Student: The target is a DUF35 domain-containing protein from Nitrospirota, or possibly one domain of it: MSSSLVLAEEPTSIQQILEEPKIYHLRHVTMRGTVRDVQPLAPYTLASGDPCYGAYLFRLEEDEATISVAVLGICGRPVVRDPEVEDGDRVEVSATIQAPSHGGTILSFKGPKAASEEEAVVQAVADRILPIVE

The starting minibinder is: NENTDYPALFRQMTPQEKIDEYHELREARRRGEFDPESPRGREIMEFMANLAWFIAFYLKEQQQ

Predicted starting complex, target first:
């Protein structure tokens, strides 16, 4: 039974992504869940000088499953964009899934090393995060 | 080009080059300049994902 009161496109289950990561690798999905462990990231700039704000990391939790999410912010508009989410927020995340990483020699969870199937990390890079409004 | 070795290119790029490249490719994807479902598009998408996570870790390390 859906808890939504409005018919919408079916979000992708985080548990299903974690169980069959190769199917979802590099796919764009919509996920729903609860925000956990928000970690703000420093502002940065493009070589043009354009500022980029609103980068952060968090984990998205659905039932017992979690997935790491990166938000890299928006560039070119000098607006304060610190994390727009807090722990406990319910959100809908549109993101591209990465699992397992090819060429992730620099980005492994233990520092630089080549990723393997047994060390594959399932991660998401978010395009959009929207609050779930009841 | 079609024969670009993205893992090798990634290793040669400076942090600033990675940042700029990610945002250029994100804009290109938004404008529909490549098909993310094509074999080449999937290589670009994987390169973008690696760039994105590099940027996240790089920014996190800068906070120390």
């Amino acid at each position: 039974m859906s808890s939504s009161l409005v018919l919408a496109e079916e979000p992708t289950s985080i548990q299903q992504i974690l169980e069959e990561p190769k199917i979802y690798h590099l796919r764009h999905v919509t996920m729903r869940g609860t925000v956990r462990d928000v970690q703000p990231l420093a502002p940065y700039t493009l070589a043009s000088g354009d500022p980029c704000y609103g980068a952060y990391l968090f984990r998205l939790e659905e039932d017992e499953a979690t997935i790491s999410v990166a938000v890299l912010g928006i560039c070119g508009r000098p607006v304060v964009r610190d994390p727009e989410v807090e722990d406990g927020d319910r959100v809908e995340v549109s993101a591209t899934i990465q699992a397992p990483s090819h060429g992730g020699t620099i980005l492994s969870f233990k520092g630089p090393k080549a990723a393997s199937e047994e060390e594959a990390v399932v991660q998401a890079v978010a395009d959009r995060i929207l609050p779930i409004v009841e | 080009n079609e024969n670009t070795d993205y893992p090798a290119l990634f290793r040669q790029m400076t942090p600033q080059e990675k940042i700029d490249e990610y945002h250029e490719l994100r804009e290109a994807r938004r404008r529909g300049e490549f098909d993310p479902e094509s074999p080449r598009g999937r290589e670009i998408m994987e390169f973008m994902a690696n760039l994105a996570w590099f940027i996240a870790f790089y920014l996190k390390e800068q906070q120390q």

Tutor: Every structure and binding outcome here is a model's prediction, not a measurement.

Student: Binder A52, in helix 3, rests against target L72 and V125. What does A52→V do?

Tutor: The design is far less likely to bind, by the model. Valine touches the same residues, so the contacts don't explain the loss. The space may be too tight for a branched side chain, and valine also suits a helix less well. The starting design remains the incumbent.

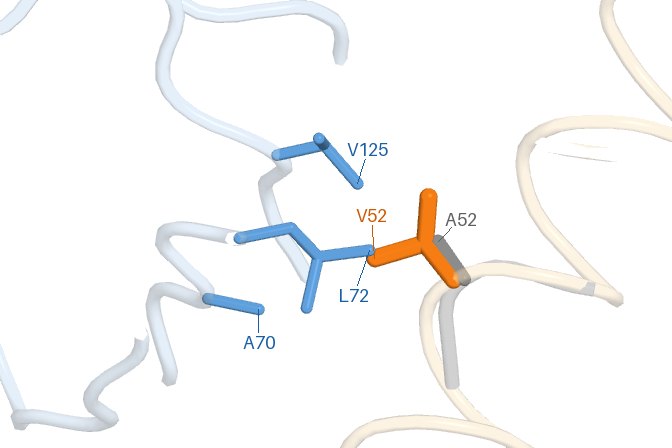
A52→V beside target A70, L72 and V125, with the old side chain gray, the new one orange and target residues blue. In every panel, a dashed line is a polar contact in that particular model; a bond that most other predictions lack is treated as absent in the text.

Student: Next come D20→L and E37→W. D20, in helix 2, touches target A47 and hydrogen-bonds to its backbone, while E37, in a loop, has no lasting target contact.

Tutor: The pair is predicted to be very damaging, and the model cannot place the binder reliably. Leucine cannot make aspartate's hydrogen bond, which may matter, but the tryptophan could share the blame.

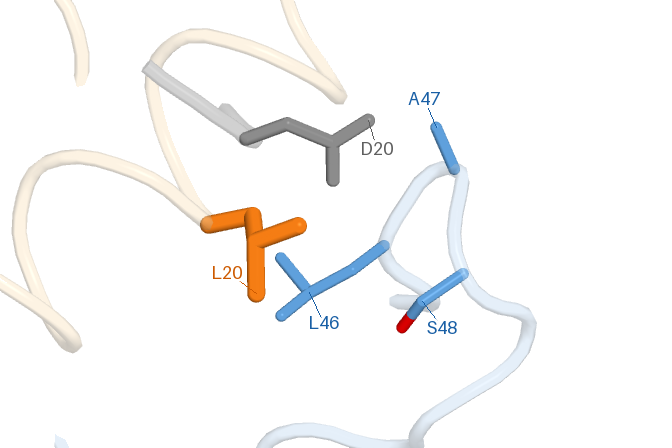
D20→L with target L46, A47 and S48.

Student: What about E2→P, in the binder's opening loop? E2 makes no consistent contact with the target.

Tutor: It comes out ahead in the prediction and becomes the incumbent. Proline stays off the target too. At the binder's other end, Q63 gains contact with target A42 and a hydrogen bond to its backbone, while Q16 loses target A47. Proline might stiffen the loop, but the contacts offer no direct explanation.

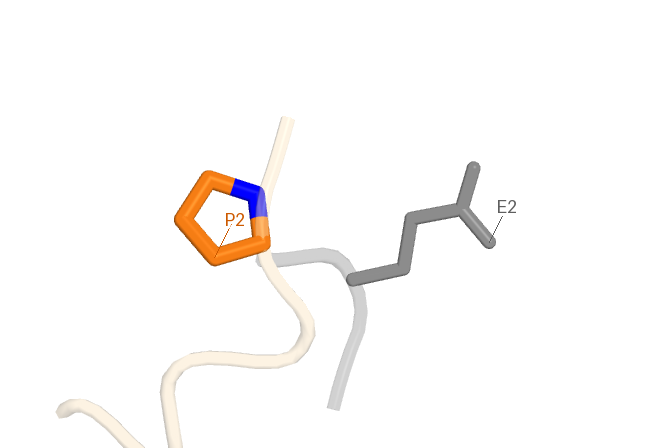
E2→P, with the old binder laid onto the new pose and no target residue near enough to draw.

Student: In helix 3, E46 lies against target L26, and A52 against target L72 and V125. How do E46→D and A52→L fare?

Tutor: They are strongly disfavored by the calculation, with no dependable binding arrangement. Crowding at position 52 would fit the valine result, though the shorter acid at 46 may also hurt.

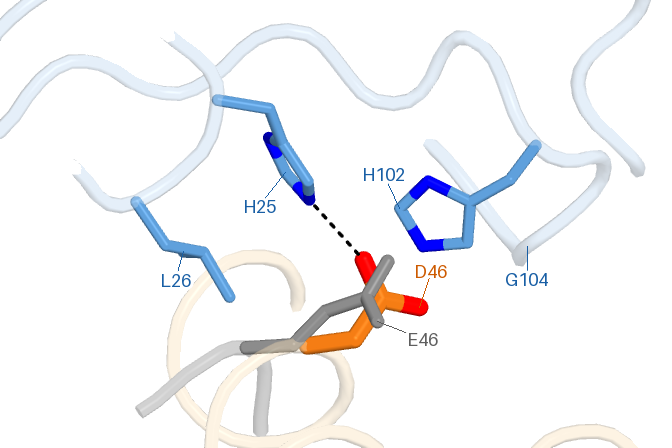
E46→D with target H25, L26, H102 and G104.

Student: Further along that helix, A56 touches target L57, and binder F57 touches target F109. And with A56→V and F57→E?

Tutor: This design is predicted to bind more weakly. Valine still meets target L57, but glutamate only grazes F109. Among other shifts, binder E46 gains a hydrogen bond to target H25, and N50 loses one to target Q98. Trading an aromatic partner for a charge is a plausible cost, though valine's share is unknown.

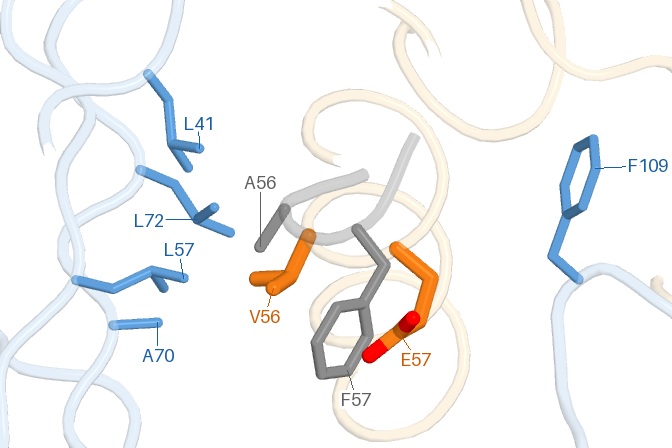
A56→V and F57→E with target L41, L57, A70, L72 and F109.

Student: Suppose A52→L comes with E61→V. The alanine sits by target L72 and V125, and E61, also in helix 3, touches target F109.

Tutor: The design falls far behind in the prediction, and its position on the target is uncertain. Leucine is not tested alone, but every enlargement of A52 accompanies a large loss, which suggests little spare room there.

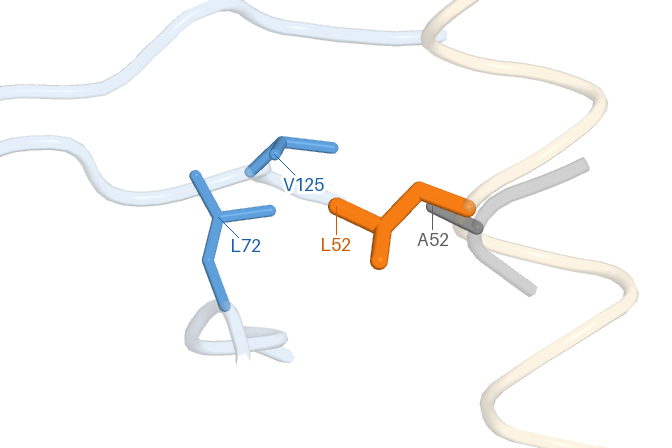
A52→L with target L72 and V125.

Student: How about Y58→E and L59→R in helix 3? Y58 has no regular target partner, and L59 nestles against target L41 and Y44.

Tutor: By the model, binding becomes much less likely. E58 stays clear of the target. R59 keeps both neighbors and adds hydrogen bonds to the backbone of target A42, but binder H23, E46 and A52 lose nonpolar contacts. A charge may sit poorly on this hydrophobic patch, or losing the tyrosine may unsettle the binder. Extra hydrogen bonds alone do not ensure a better prediction.

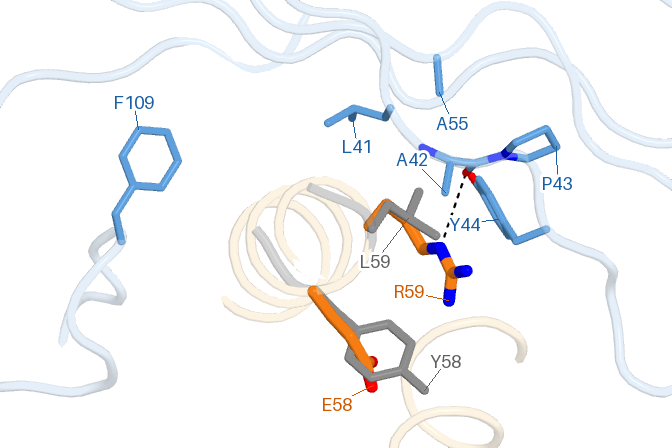
L59→R and Y58→E with target L41, A42, P43, Y44, A55 and F109.

Student: I19, in helix 2, also leans on target Y44. What happens with I19→K?

Tutor: Weaker binding is predicted. Lysine still reaches Y44, so the contacts don't account for the drop. Its flexible, charged side chain probably covers the ring less well than compact, hydrophobic isoleucine.

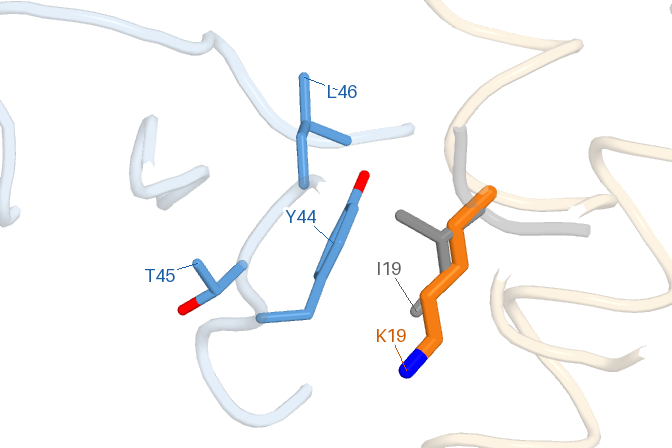
I19→K with target Y44, T45 and L46.

Student: Now take Q16→Y and H23→Q in helix 2. Q16 hydrogen-bonds to the backbone of target T45. H23 hydrogen-bonds to target Y44 and touches target Y44, L46 and C75.

Tutor: The calculation heavily disfavors them and yields no trustworthy pose. Both replacements alter hydrogen-bonding residues along the same stretch of target, so either could be responsible.

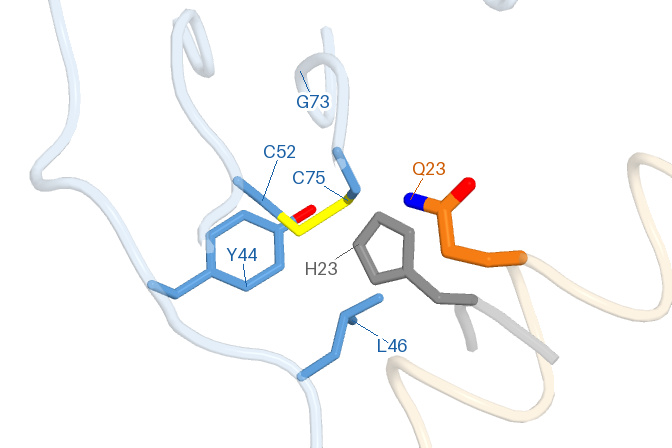
H23→Q with target Y44, L46, C52, G73 and C75.

Student: And Q16→S with E46→Q? The old residues meet the backbone of target T45 and the side chain of target L26, respectively.

Tutor: That design comes out behind in the prediction. Serine loses the T45 bond and merely brushes target A47, while binder Q63 loses target A42. Q46 keeps L26 and hydrogen-bonds to target H25. Serine's short reach is the likelier cause, though neither replacement is isolated.

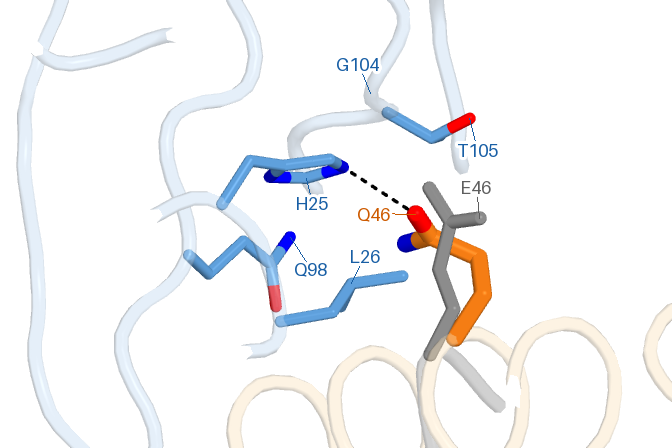
E46→Q with target H25, L26, Q98, G104 and T105.

Student: In helix 3, F57 touches target F109 and K60 hydrogen-bonds to target Q39. What of F57→P and K60→M?

Tutor: They are predicted to be severely damaging. Proline leaves F109, and methionine exchanges the hydrogen bond for contact with target L41 and L57. Binder W53 loses target L57, S68 and V69. Proline lacks the backbone NH that a helix needs, so it may distort the segment carrying that tryptophan.

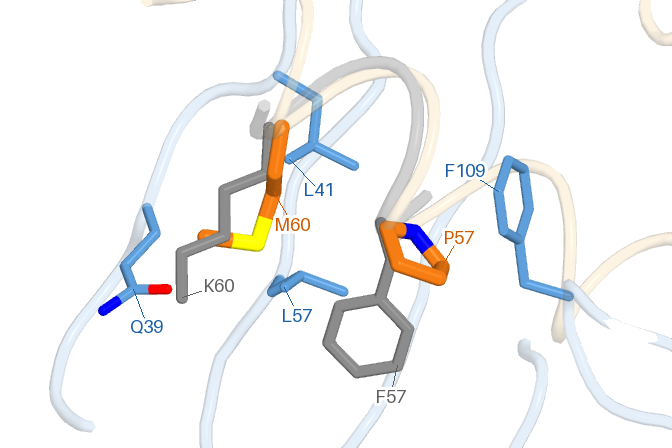
K60→M and F57→P with target Q39, L41, L57 and F109.

Student: What does H23→F do alone? The histidine sits against target Y44, L46 and C75, hydrogen-bonding to Y44.

Tutor: It is predicted to bind far more weakly. Phenylalanine keeps those neighbors but cannot make the hydrogen bond. Binder A52 also loses target L72, and W53 loses target S68 and V69. The site seems to suit histidine's size and polarity, and the larger ring may displace helix 3.

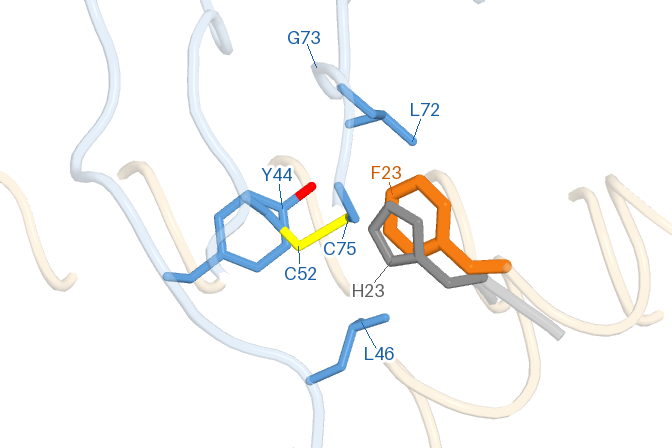
H23→F with target Y44, L46, C52, L72, G73 and C75.

Student: Consider E21→A and A49→L. E21, in helix 2, has no stable target contact, and A49, in helix 3, touches target Q98.

Tutor: The model predicts tighter binding, so both replacements join E2→P in the incumbent. A21 remains off the target, while L49 spans target T96, Q98 and V125. Binder R29 and E46 gain hydrogen bonds to target T96 and H25, though Q63 loses its bond to target A42. Leucine probably fills space that alanine leaves open on these strands, but A21 could contribute by stabilizing its helix.

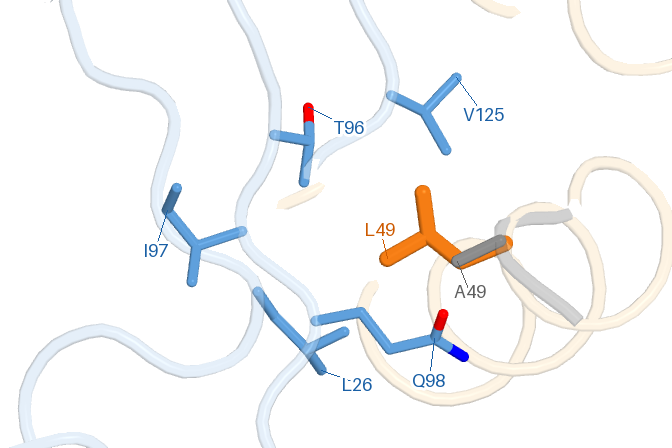
A49→L with target L26, T96, I97, Q98 and V125.

Student: D20 still touches target A47 and bonds to its backbone. How does D20→F compare?

Tutor: It is less likely to bind, by the model. Phenylalanine finds no lasting partner, binder Q16 loses target T45 and A47, and N50 loses target L107. As with leucine, the side chain cannot accept a hydrogen bond, which apparently helps hold helix 2 against this loop.

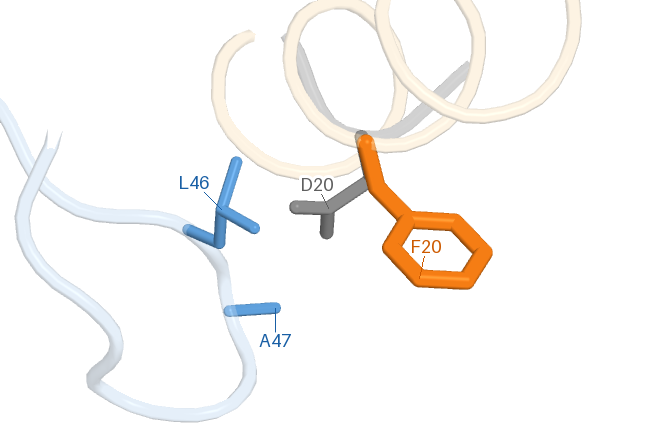
D20→F with target L46 and A47.

Student: What about L49→R and Y58→A? L49 covers target T96, Q98 and V125, while Y58 now just skims target F109.

Tutor: The prediction puts this design far behind, with no convincing placement on the target. Arginine would bring a long, charged side chain where leucine seems to fit well. Still, both designs that replace Y58 fare very poorly, so the tyrosine may matter too.

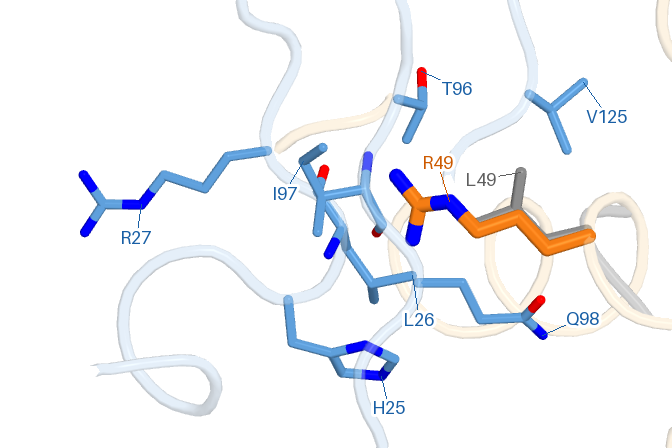
L49→R, with the variant laid onto the earlier design's pose, beside target H25, L26, R27, T96, I97, Q98 and V125.

Student: Then D20→E and K60→N? D20 bonds to the backbone of target A47, and K60 now only lightly touches target Q39, L41 and L57.

Tutor: They are predicted to be tolerated, with essentially no change, so the incumbent stays. Glutamate preserves the A47 bond and also reaches target L46. Asparagine hydrogen-bonds to Q39 and touches L41, while binder Q16 and F54 lose target A47 and F109. Keeping a carboxylate at 20 may be what sets this apart from the hydrophobic replacements.

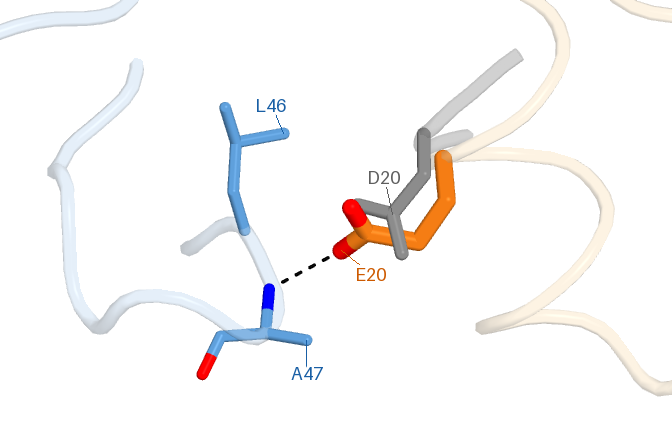
D20→E with target L46 and A47.

Student: F54, in helix 3, lies against target F109. What does F54→Y give?

Tutor: It comes out about level in the prediction and is not carried forward. Tyrosine contacts target L107 instead of F109, and binder N50 loses L107. One hydrophobic contact seems to substitute for another.

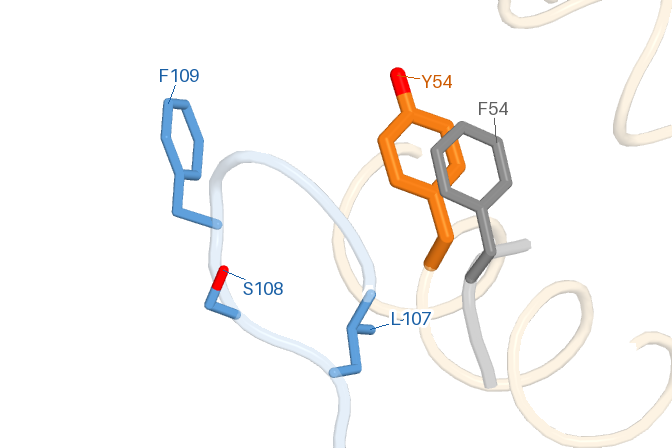
F54→Y with target L107, S108 and F109.

Student: And H23→I with A56→F? H23 bonds to target Y44 and touches target L46 and C75, while A56 touches target L57.

Tutor: The calculation disfavors the pair. Isoleucine keeps L46 and C75 but loses the hydrogen bond, and binder F56 spreads over target L41, Y56 and L57. The missing bond is a plausible cost, as with H23→F. The drop is smaller here, but we cannot tell whether F56 helps or hurts.

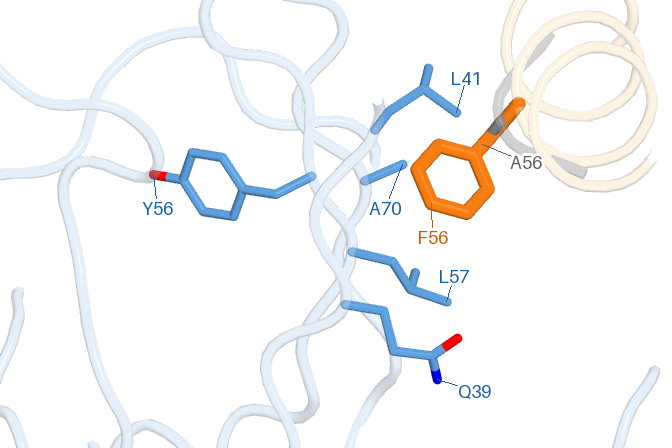
A56→F with target Q39, L41, Y56, L57 and A70.

Student: Which design is best overall?

Tutor: The incumbent, carrying E2→P, E21→A and A49→L. It is far more likely to bind than the starting design, by the model, and its predicted interface is confident. Its sequence is: NPNTDYPALFRQMTPQEKIDAYHELREARRRGEFDPESPRGREIMEFMLNLAWFIAFYLKEQQQ

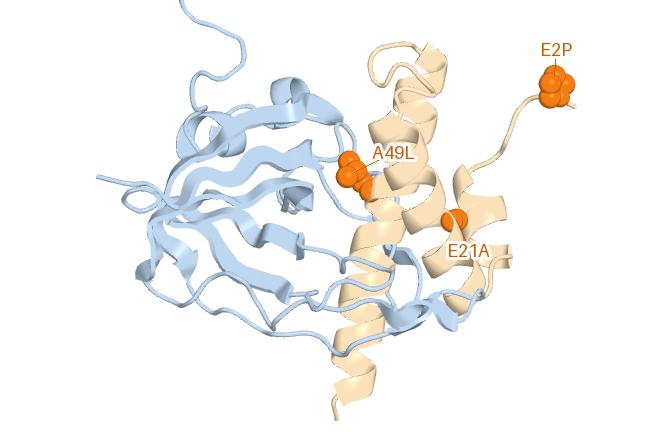
The whole final complex, with the target pale blue, the binder pale orange and side chains that differ from the start as orange spheres.

Student: What does this target want from a binder?

Tutor: The predictions favor a largely hydrophobic helix 3 laid against the target's strands, with side chains sized to each site. That means leucine at 49 for target T96, Q98 and V125, small alanine at 52 beside target V125, and leucine at 59 by target L41 and Y44. Either phenylalanine or tyrosine serves at 54. Binder W53 reaches broadly across target L57, S68, V69, A70, Q123 and V125, though no replacement tests it.

On helix 2, they favor hydrophobic I19 against target Y44, surrounded by hydrogen-bonding side chains: Q16 for the target's T45 backbone, aspartate or glutamate at 20 for its A47 backbone, and H23 for its Y44. Away from the interface, they favor keeping P2, for unclear reasons.

The predictions argue against enlarging A52, making 20 or 23 purely hydrophobic, and putting lysine at 19. With less certainty, since these replacements come in pairs, they also disfavor charges at 49, 57 and 59, proline within helix 3, and the loss of Y58.